User: The target is small ribosomal subunit protein bS16 from the Patescibacteria group, possibly just one domain.

Target sequence: MSASIRLSMMGKKKQPIFRIVVSETRYKRDGRPAAILGTYNPNITPPKLSLDKEAFEKWVKRGAIISDGLRKILPASPKRGEPEKNI

Starting antibody Fv: VH: QVQLLESGGKLVKPGGSLRLSCAASGFTFSDYEMIWIRQAPGKGLEWISYINSDGSRTIYADSLMGRFTISRDNAKNSLYLQMNSLRTEDTAVYYCARQTSILYTGGLEYPIIKHWGQGTLVTVSS VL: DIVMTQSPLSLPVTPGEPASISCRSSQSLLNKYGVNRLEWYLQKPGQSPQLLIYLGDNRNSGVPDRFSGSGSGTDFTLKISRVEAEDAGVYYCMQALQYPYTFGGGTKVEIK

Structure prediction before any mutation:
Amino acid sequence: MSASIRLSMMGKKKQPIFRIVVSETRYKRDGRPAAILGTYNPNITPPKLSLDKEAFEKWVKRGAIISDGLRKILPASPKRGEPEKNI
Amino acid sequence: QVQLLESGGKLVKPGGSLRLSCAASGFTFSDYEMIWIRQAPGKGLEWISYINSDGSRTIYADSLMGRFTISRDNAKNSLYLQMNSLRTEDTAVYYCARQTSILYTGGLEYPIIKHWGQGTLVTVSS
Amino acid sequence: DIVMTQSPLSLPVTPGEPASISCRSSQSLLNKYGVNRLEWYLQKPGQSPQLLIYLGDNRNSGVPDRFSGSGSGTDFTLKISRVEAEDAGVYYCMQALQYPYTFGGGTKVEIK
């Protein structure tokens, strides 16, 4: 059983935007992803990232392999952006 | 699959008390922050309370005036809302909700309310 | 508390036509990192709310491409490019910049 989490290009060829997808090639012949976990837009500064961390971690725990392209854009130690006041 | 199921909603007289429960399944309950949100009939949504994963931090909407207490029992995968001194304006469907973590730009991650229960109706009436 | 104001209160729409919903906050929803703490929810008739858009303009997984969020600071817009029958319901914006989180009053989208 093989699955990978990788960047899937969408948008215009001059300004690609990516979805972060799970592919299970053994069970899908048409190339549709098993799940869509987020997006990545390298065309703006700083590059825009959004990823459902819970879903991502579930797939990794189930044995999904993180592609090199995705690994390079993920932060090593993310910081929590909590509400700022009125506690 | 994340599931949240509220229970305990019923008809209560003003001044009465009621305890709501929310049974959680399909995830490691003790890892997640939980929220109560209510909706009066025909009205909008109102965030009312928050509890962190180990129960050490709780936050309430000021409108509750100290009458409600959120708690959790991680061994039982359950969230609770103790409601005291109930008033007619507390009549609402009460939802429990769970946050998820979104990994975001700049190495940040944010708690986002994504999973909701089906709600339980509390009616406060003479 | 941050006051969230939605308009319109009611929005009848013909299937296939666009819809636009406005949300204004009484103060900026940008946090110290420049991130908008604004979410959009849909509550279909008889259902619990479901997350559509988070952090201003990000679609939640499974939300169709016809939904988009835009805006920054105090003014936000949810757009549906071509309304479908299943899009009927009440749409809410919510700020999560500071406690207590607060919702807009809702916009009821009706299919005519």

Where is the site?

Advisor: It spans the target's Lys48–Asp52 strand, the helix carrying Lys53 and Glu54, and loop residues from Leu74 to Asn86. Numbering is sequential along each chain. Every structure and binding outcome here is computed, not measured.

User: The first trial pairs VH G107L and P111T in CDR-H3. Gly107 hydrogen-bonds backbone to backbone with target Lys79, and Pro111 rests on target Arg80. Does the variant hold on as well?

Advisor: No, it is predicted to hold far less well, with no reliable pose. Glycine and proline both shape backbones, so either mutation could distort the loop.

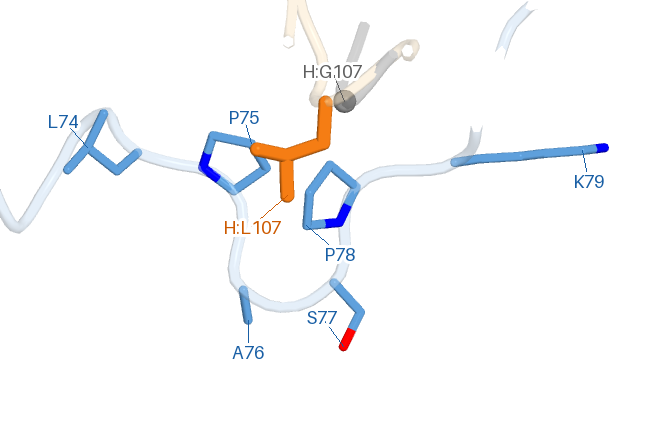
VH G107L overlaid on the earlier pose near target Pro78 and Lys79, with the old side chain gray, the new orange and target residues blue. Here and below, any dashes link polar atoms that lie close in one sampled model; the text follows the consensus of the predictions, so the two can differ.

User: Next come VH Y32K and VL S61F. Tyr32 lies against target Glu54, and Ser61 hydrogen-bonds to target Ile36's backbone. Harmful or helpful?

Advisor: Helpful, by prediction, and this becomes the best design so far. Lys32 still touches Glu54, now with a complementary charge, while Phe61 covers target Leu37, Gly38 and Asp52. Either could help, as could losing a like-charge encounter between VL Arg59 and target Arg19.

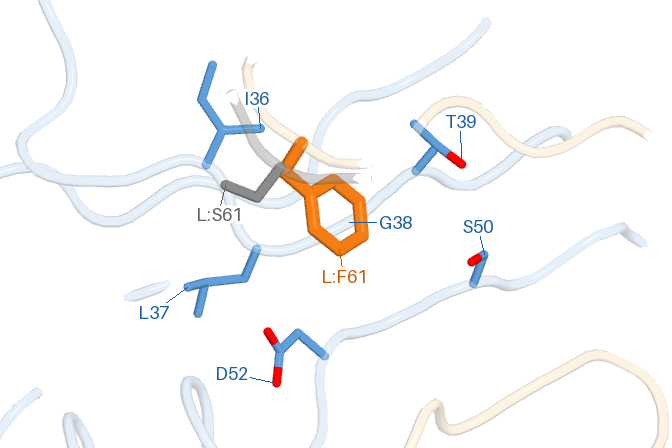
VL S61F near target Ile36, Leu37, Gly38 and Asp52.

User: In VH, Tyr104 packs against target Lys48 and Ser50. Glu109 salt-bridges target Lys53 and bonds to the backbone of Lys79 and Gly81. Is Y104N with E109D neutral?

Advisor: No, it is predicted to be severely detrimental, leaving no dependable pose. Asparagine offers less packing surface and aspartate less reach; either may be responsible.

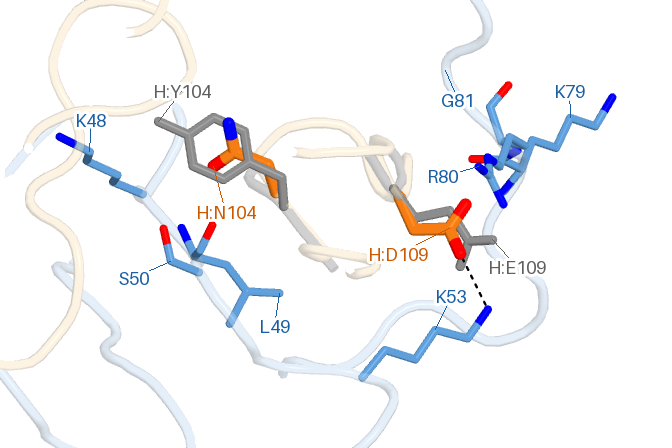
VH Y104N and E109D near target Lys48, Ser50 and Lys53.

User: VH Leu103 nestles among target Leu49, Leu51, Pro75 and Pro78, pairing backbones with Leu51. Does L103Q bind less or more avidly than the best design so far?

Advisor: Far less avidly, in the prediction, and its placement becomes uncertain. A polar amide probably suits this hydrophobic pocket poorly.

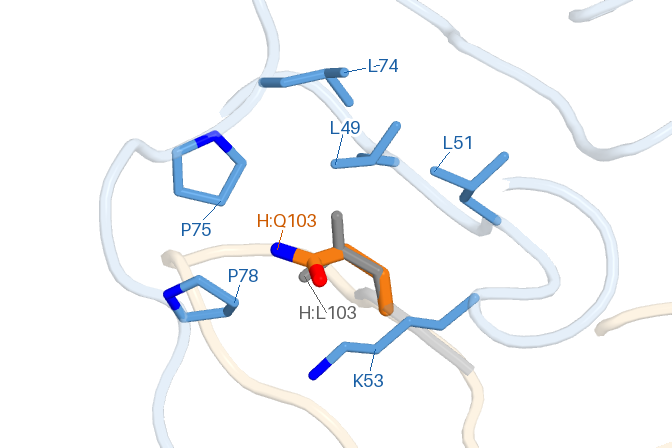
VH L103Q among target Leu49, Leu51, Pro75 and Pro78.

User: VH Gly26 grazes target Lys58, and VH Tyr110 lies on target Gly81 and Glu82. Does the G26P, Y110G variant keep its grip?

Advisor: No, its predicted hold is much weaker, without a trustworthy pose. Removing the ring may loosen CDR-H3, or proline may strain CDR-H1; the trial cannot separate these.

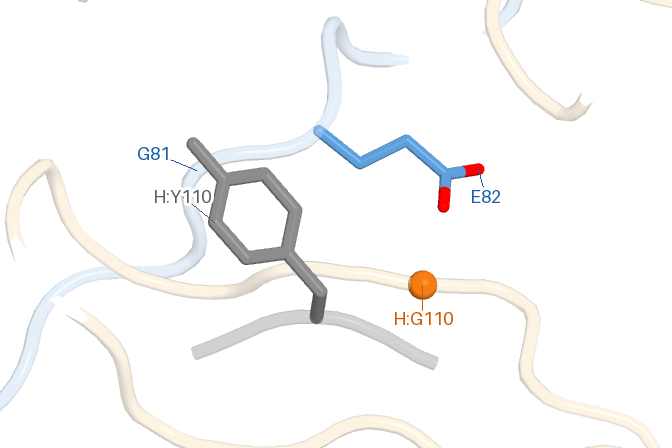
VH Y110G overlaid on the earlier pose beside target Gly81 and Glu82.

User: VH Thr105 touches target Pro46 and Lys48, and both its backbone and hydroxyl bond to target Leu49's backbone. Does T105L harm or help?

Advisor: It is predicted to do great harm, and no convincing pose emerges. Leucine lacks the hydroxyl and is bulkier, which likely disrupts pairing with the strand.

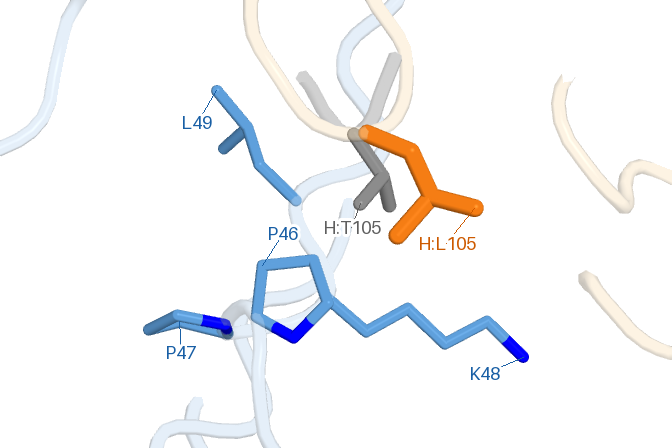
VH T105L beside target Pro46, Lys48 and Leu49.

User: VH Thr100 hydrogen-bonds to target Glu54. Is T100S neutral for binding?

Advisor: Yes, about neutral as modelled, so it is not adopted. Serine keeps that bond, suggesting the hydroxyl matters more than the methyl. Nearby, VH Ile102 loses its packing on target Leu51 and Asp52.

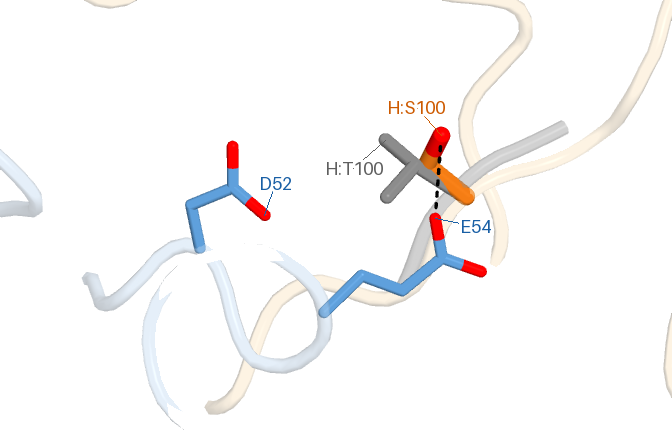
VH T100S near target Asp52 and Glu54.

User: VH Glu33 salt-bridges target Arg80, while VL Tyr101 brushes target Glu82. With VH E33D and VL Y101D, is binding less or more avid?

Advisor: About equally avid, by prediction, so neither is kept. The shorter Asp33 has no lasting target contact, but Asp101 forms a salt bridge with target Lys85. The loss and gain may cancel.

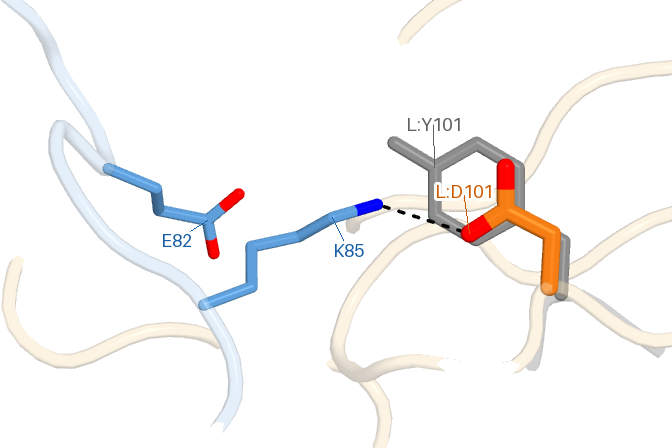
VL Y101D near target Glu82 and Lys85.

User: Now VH G107E comes with VL R37H. Gly107 has its backbone bond to target Lys79, and Arg37 salt-bridges target Glu82. Does the variant hold on as well?

Advisor: No, predicted binding falls sharply, with no credible pose. Histidine probably gives up the salt bridge. Both Gly107 replacements also accompany large losses, hinting at little room for a side chain, though neither is tested alone.

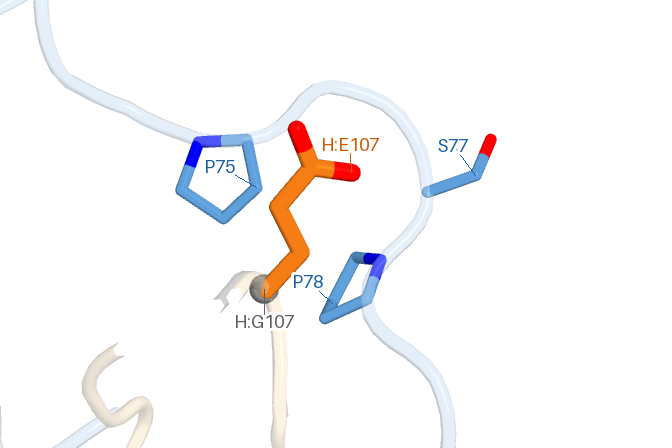
VH G107E near target Pro75, Ser77 and Pro78.

User: VH Pro111 contacts target Arg80 and Glu82, and VL Phe61 covers target Leu37, Gly38 and Asp52. Are VH P111L and VL F61W harmful or helpful?

Advisor: Neither; the pair is computed to be roughly neutral and is left behind. Leu111 retains Arg80, and Trp61 shifts onto target Ile36. Proline thus seems dispensable, which casts more suspicion on G107L in the first trial.

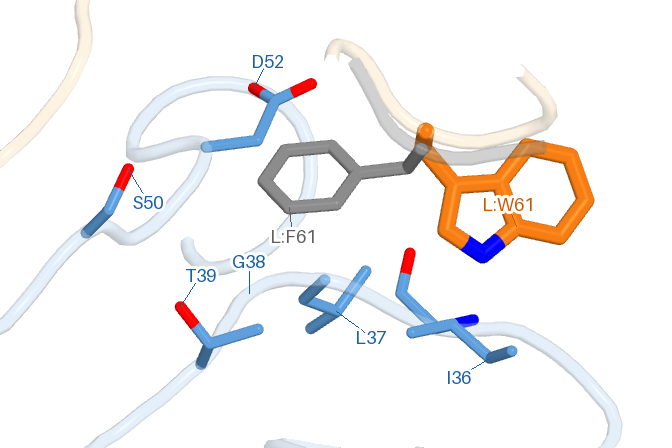
VL F61W near target Ile36, Leu37, Gly38 and Asp52.

User: In CDR-L3, VL Leu97 skims target Pro83 and VL Tyr99 leans on target Lys85. Is L97K plus Y99R neutral?

Advisor: No, it is predicted to be beneficial, giving a new best design so far. Lys97 makes no steady contact, and Arg99 only brushes target Glu84, Lys85 and Ile87, so direct contacts explain little. Positive charge near target Glu82 and Glu84 may help.

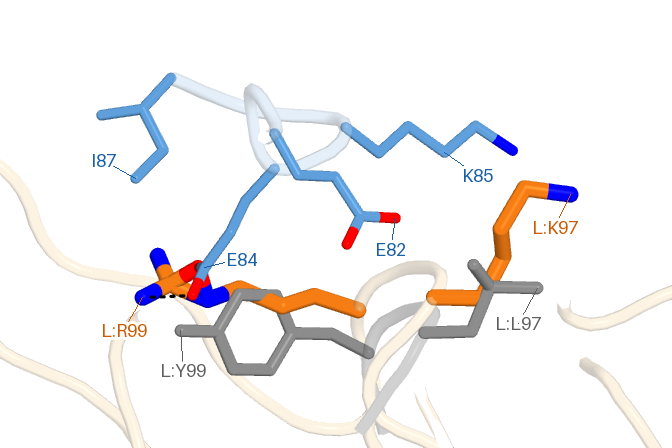
VL L97K and Y99R near target Glu82, Glu84 and Lys85.

User: VH Tyr50 has no persistent target contact. Does Y50H bind less or more avidly?

Advisor: About equally, the prediction says, and tyrosine stays. Histidine also makes no steady contact, which probably explains the indifference.

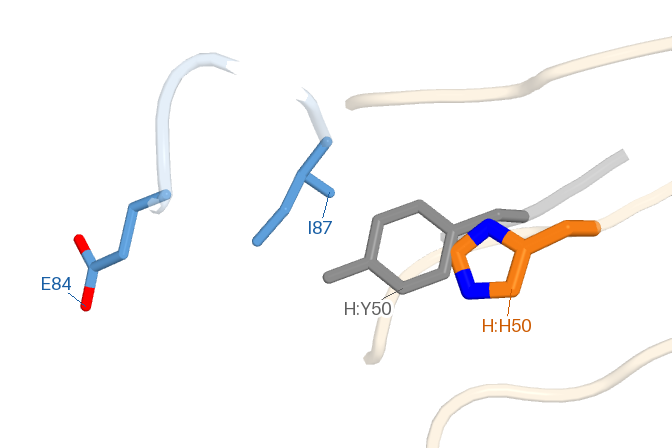
VH Y50H with target Glu84 and Ile87.

User: VH Leu108 only just reaches target Lys79. Does L108V hold on as well as before?

Advisor: Yes, and it is predicted to hold even better, becoming the best design so far. Valine packs against Lys79. Its compact, beta-branched side chain may fit more closely or favor an extended backbone.

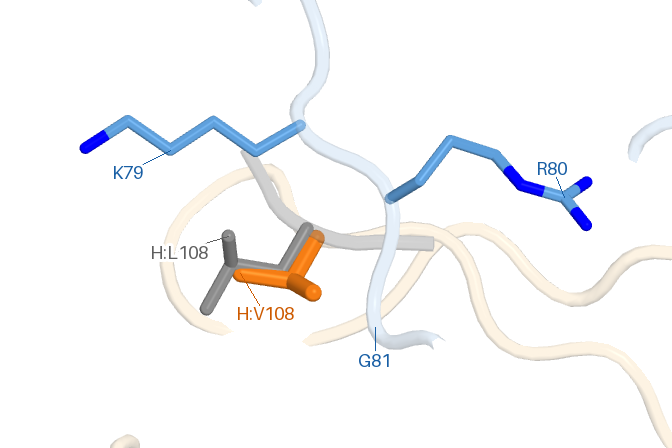
VH L108V beside target Lys79, Arg80 and Gly81.

User: Back at VH Leu103, among target Leu49, Leu51, Pro75 and Pro78, is L103W harmful or helpful?

Advisor: Harmful in the prediction, though less so than glutamine. Tryptophan keeps the backbone bond and reaches target Lys53, Phe56 and Leu74, but loses Leu49, while VH Glu109 loses target Pro78. The pocket seems to select for size and shape as well as hydrophobicity.

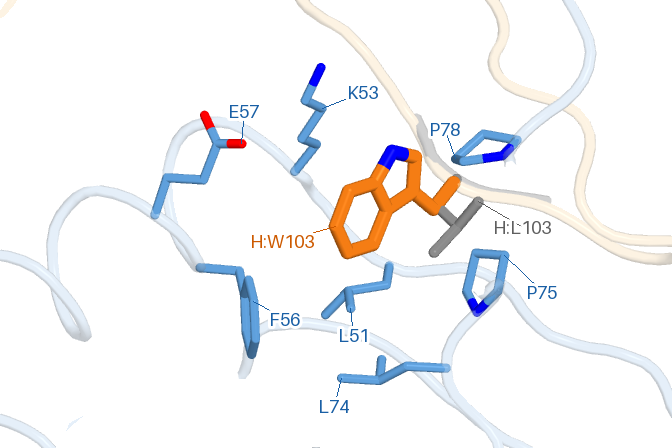
VH L103W among target Leu51, Phe56, Leu74, Pro75 and Pro78.

User: VH Gly106 has no steady target contact, and VL Tyr33 lightly touches target Lys79 and Arg80. Is VH G106N with VL Y33Q neutral?

Advisor: No, it is predicted to be detrimental. Asn106 meets target Pro46, but VH Thr105 loses its packing on target Lys48, and Gln33 falls out of contact. A disturbed loop or the missing ring could be the cause.

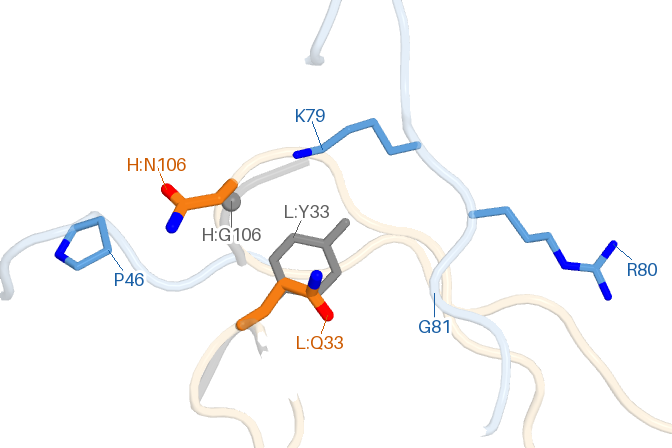
VH G106N and VL Y33Q near target Pro46, Lys79 and Arg80.

User: Which design is best overall?

Advisor: The one carrying VH Y32K and L108V with VL S61F, L97K and Y99R, predicted to bind far better than the start.

Final sequence: VH: QVQLLESGGKLVKPGGSLRLSCAASGFTFSDKEMIWIRQAPGKGLEWISYINSDGSRTIYADSLMGRFTISRDNAKNSLYLQMNSLRTEDTAVYYCARQTSILYTGGVEYPIIKHWGQGTLVTVSS VL: DIVMTQSPLSLPVTPGEPASISCRSSQSLLNKYGVNRLEWYLQKPGQSPQLLIYLGDNRNFGVPDRFSGSGSGTDFTLKISRVEAEDAGVYYCMQAKQRPYTFGGGTKVEIK

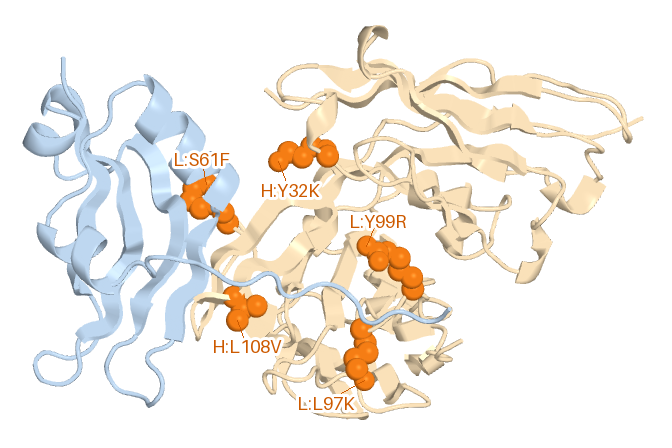
The final complex, with the target pale blue, the binder pale orange and changed side chains as orange spheres.

User: What does this target want from a binder?

Advisor: The predictions favor a CDR-H3 that pairs backbones with both the target's Leu49–Leu51 strand and its Lys79–Gly81 loop. Single mutations give the clearest guidance: leucine at VH 103 for the hydrophobic pocket, threonine at 105 for the strand, and valine at 108 against Lys79. Either threonine or serine at VH 100 serves target Glu54.

Paired mutations suggest, less firmly, keeping VH Gly106, Gly107, Tyr104, Tyr110 and Glu109, along with VL Tyr33 and Arg37. They also support lysine at VH 32, an aromatic at VL 61, and positive residues at VL 97 and 99; in the final model, Lys97 salt-bridges target Glu84.

The predictions argue against polar or oversized residues at VH 103, trading Thr105's hydroxyl for hydrophobic bulk, and probably side chains on the CDR-H3 glycines.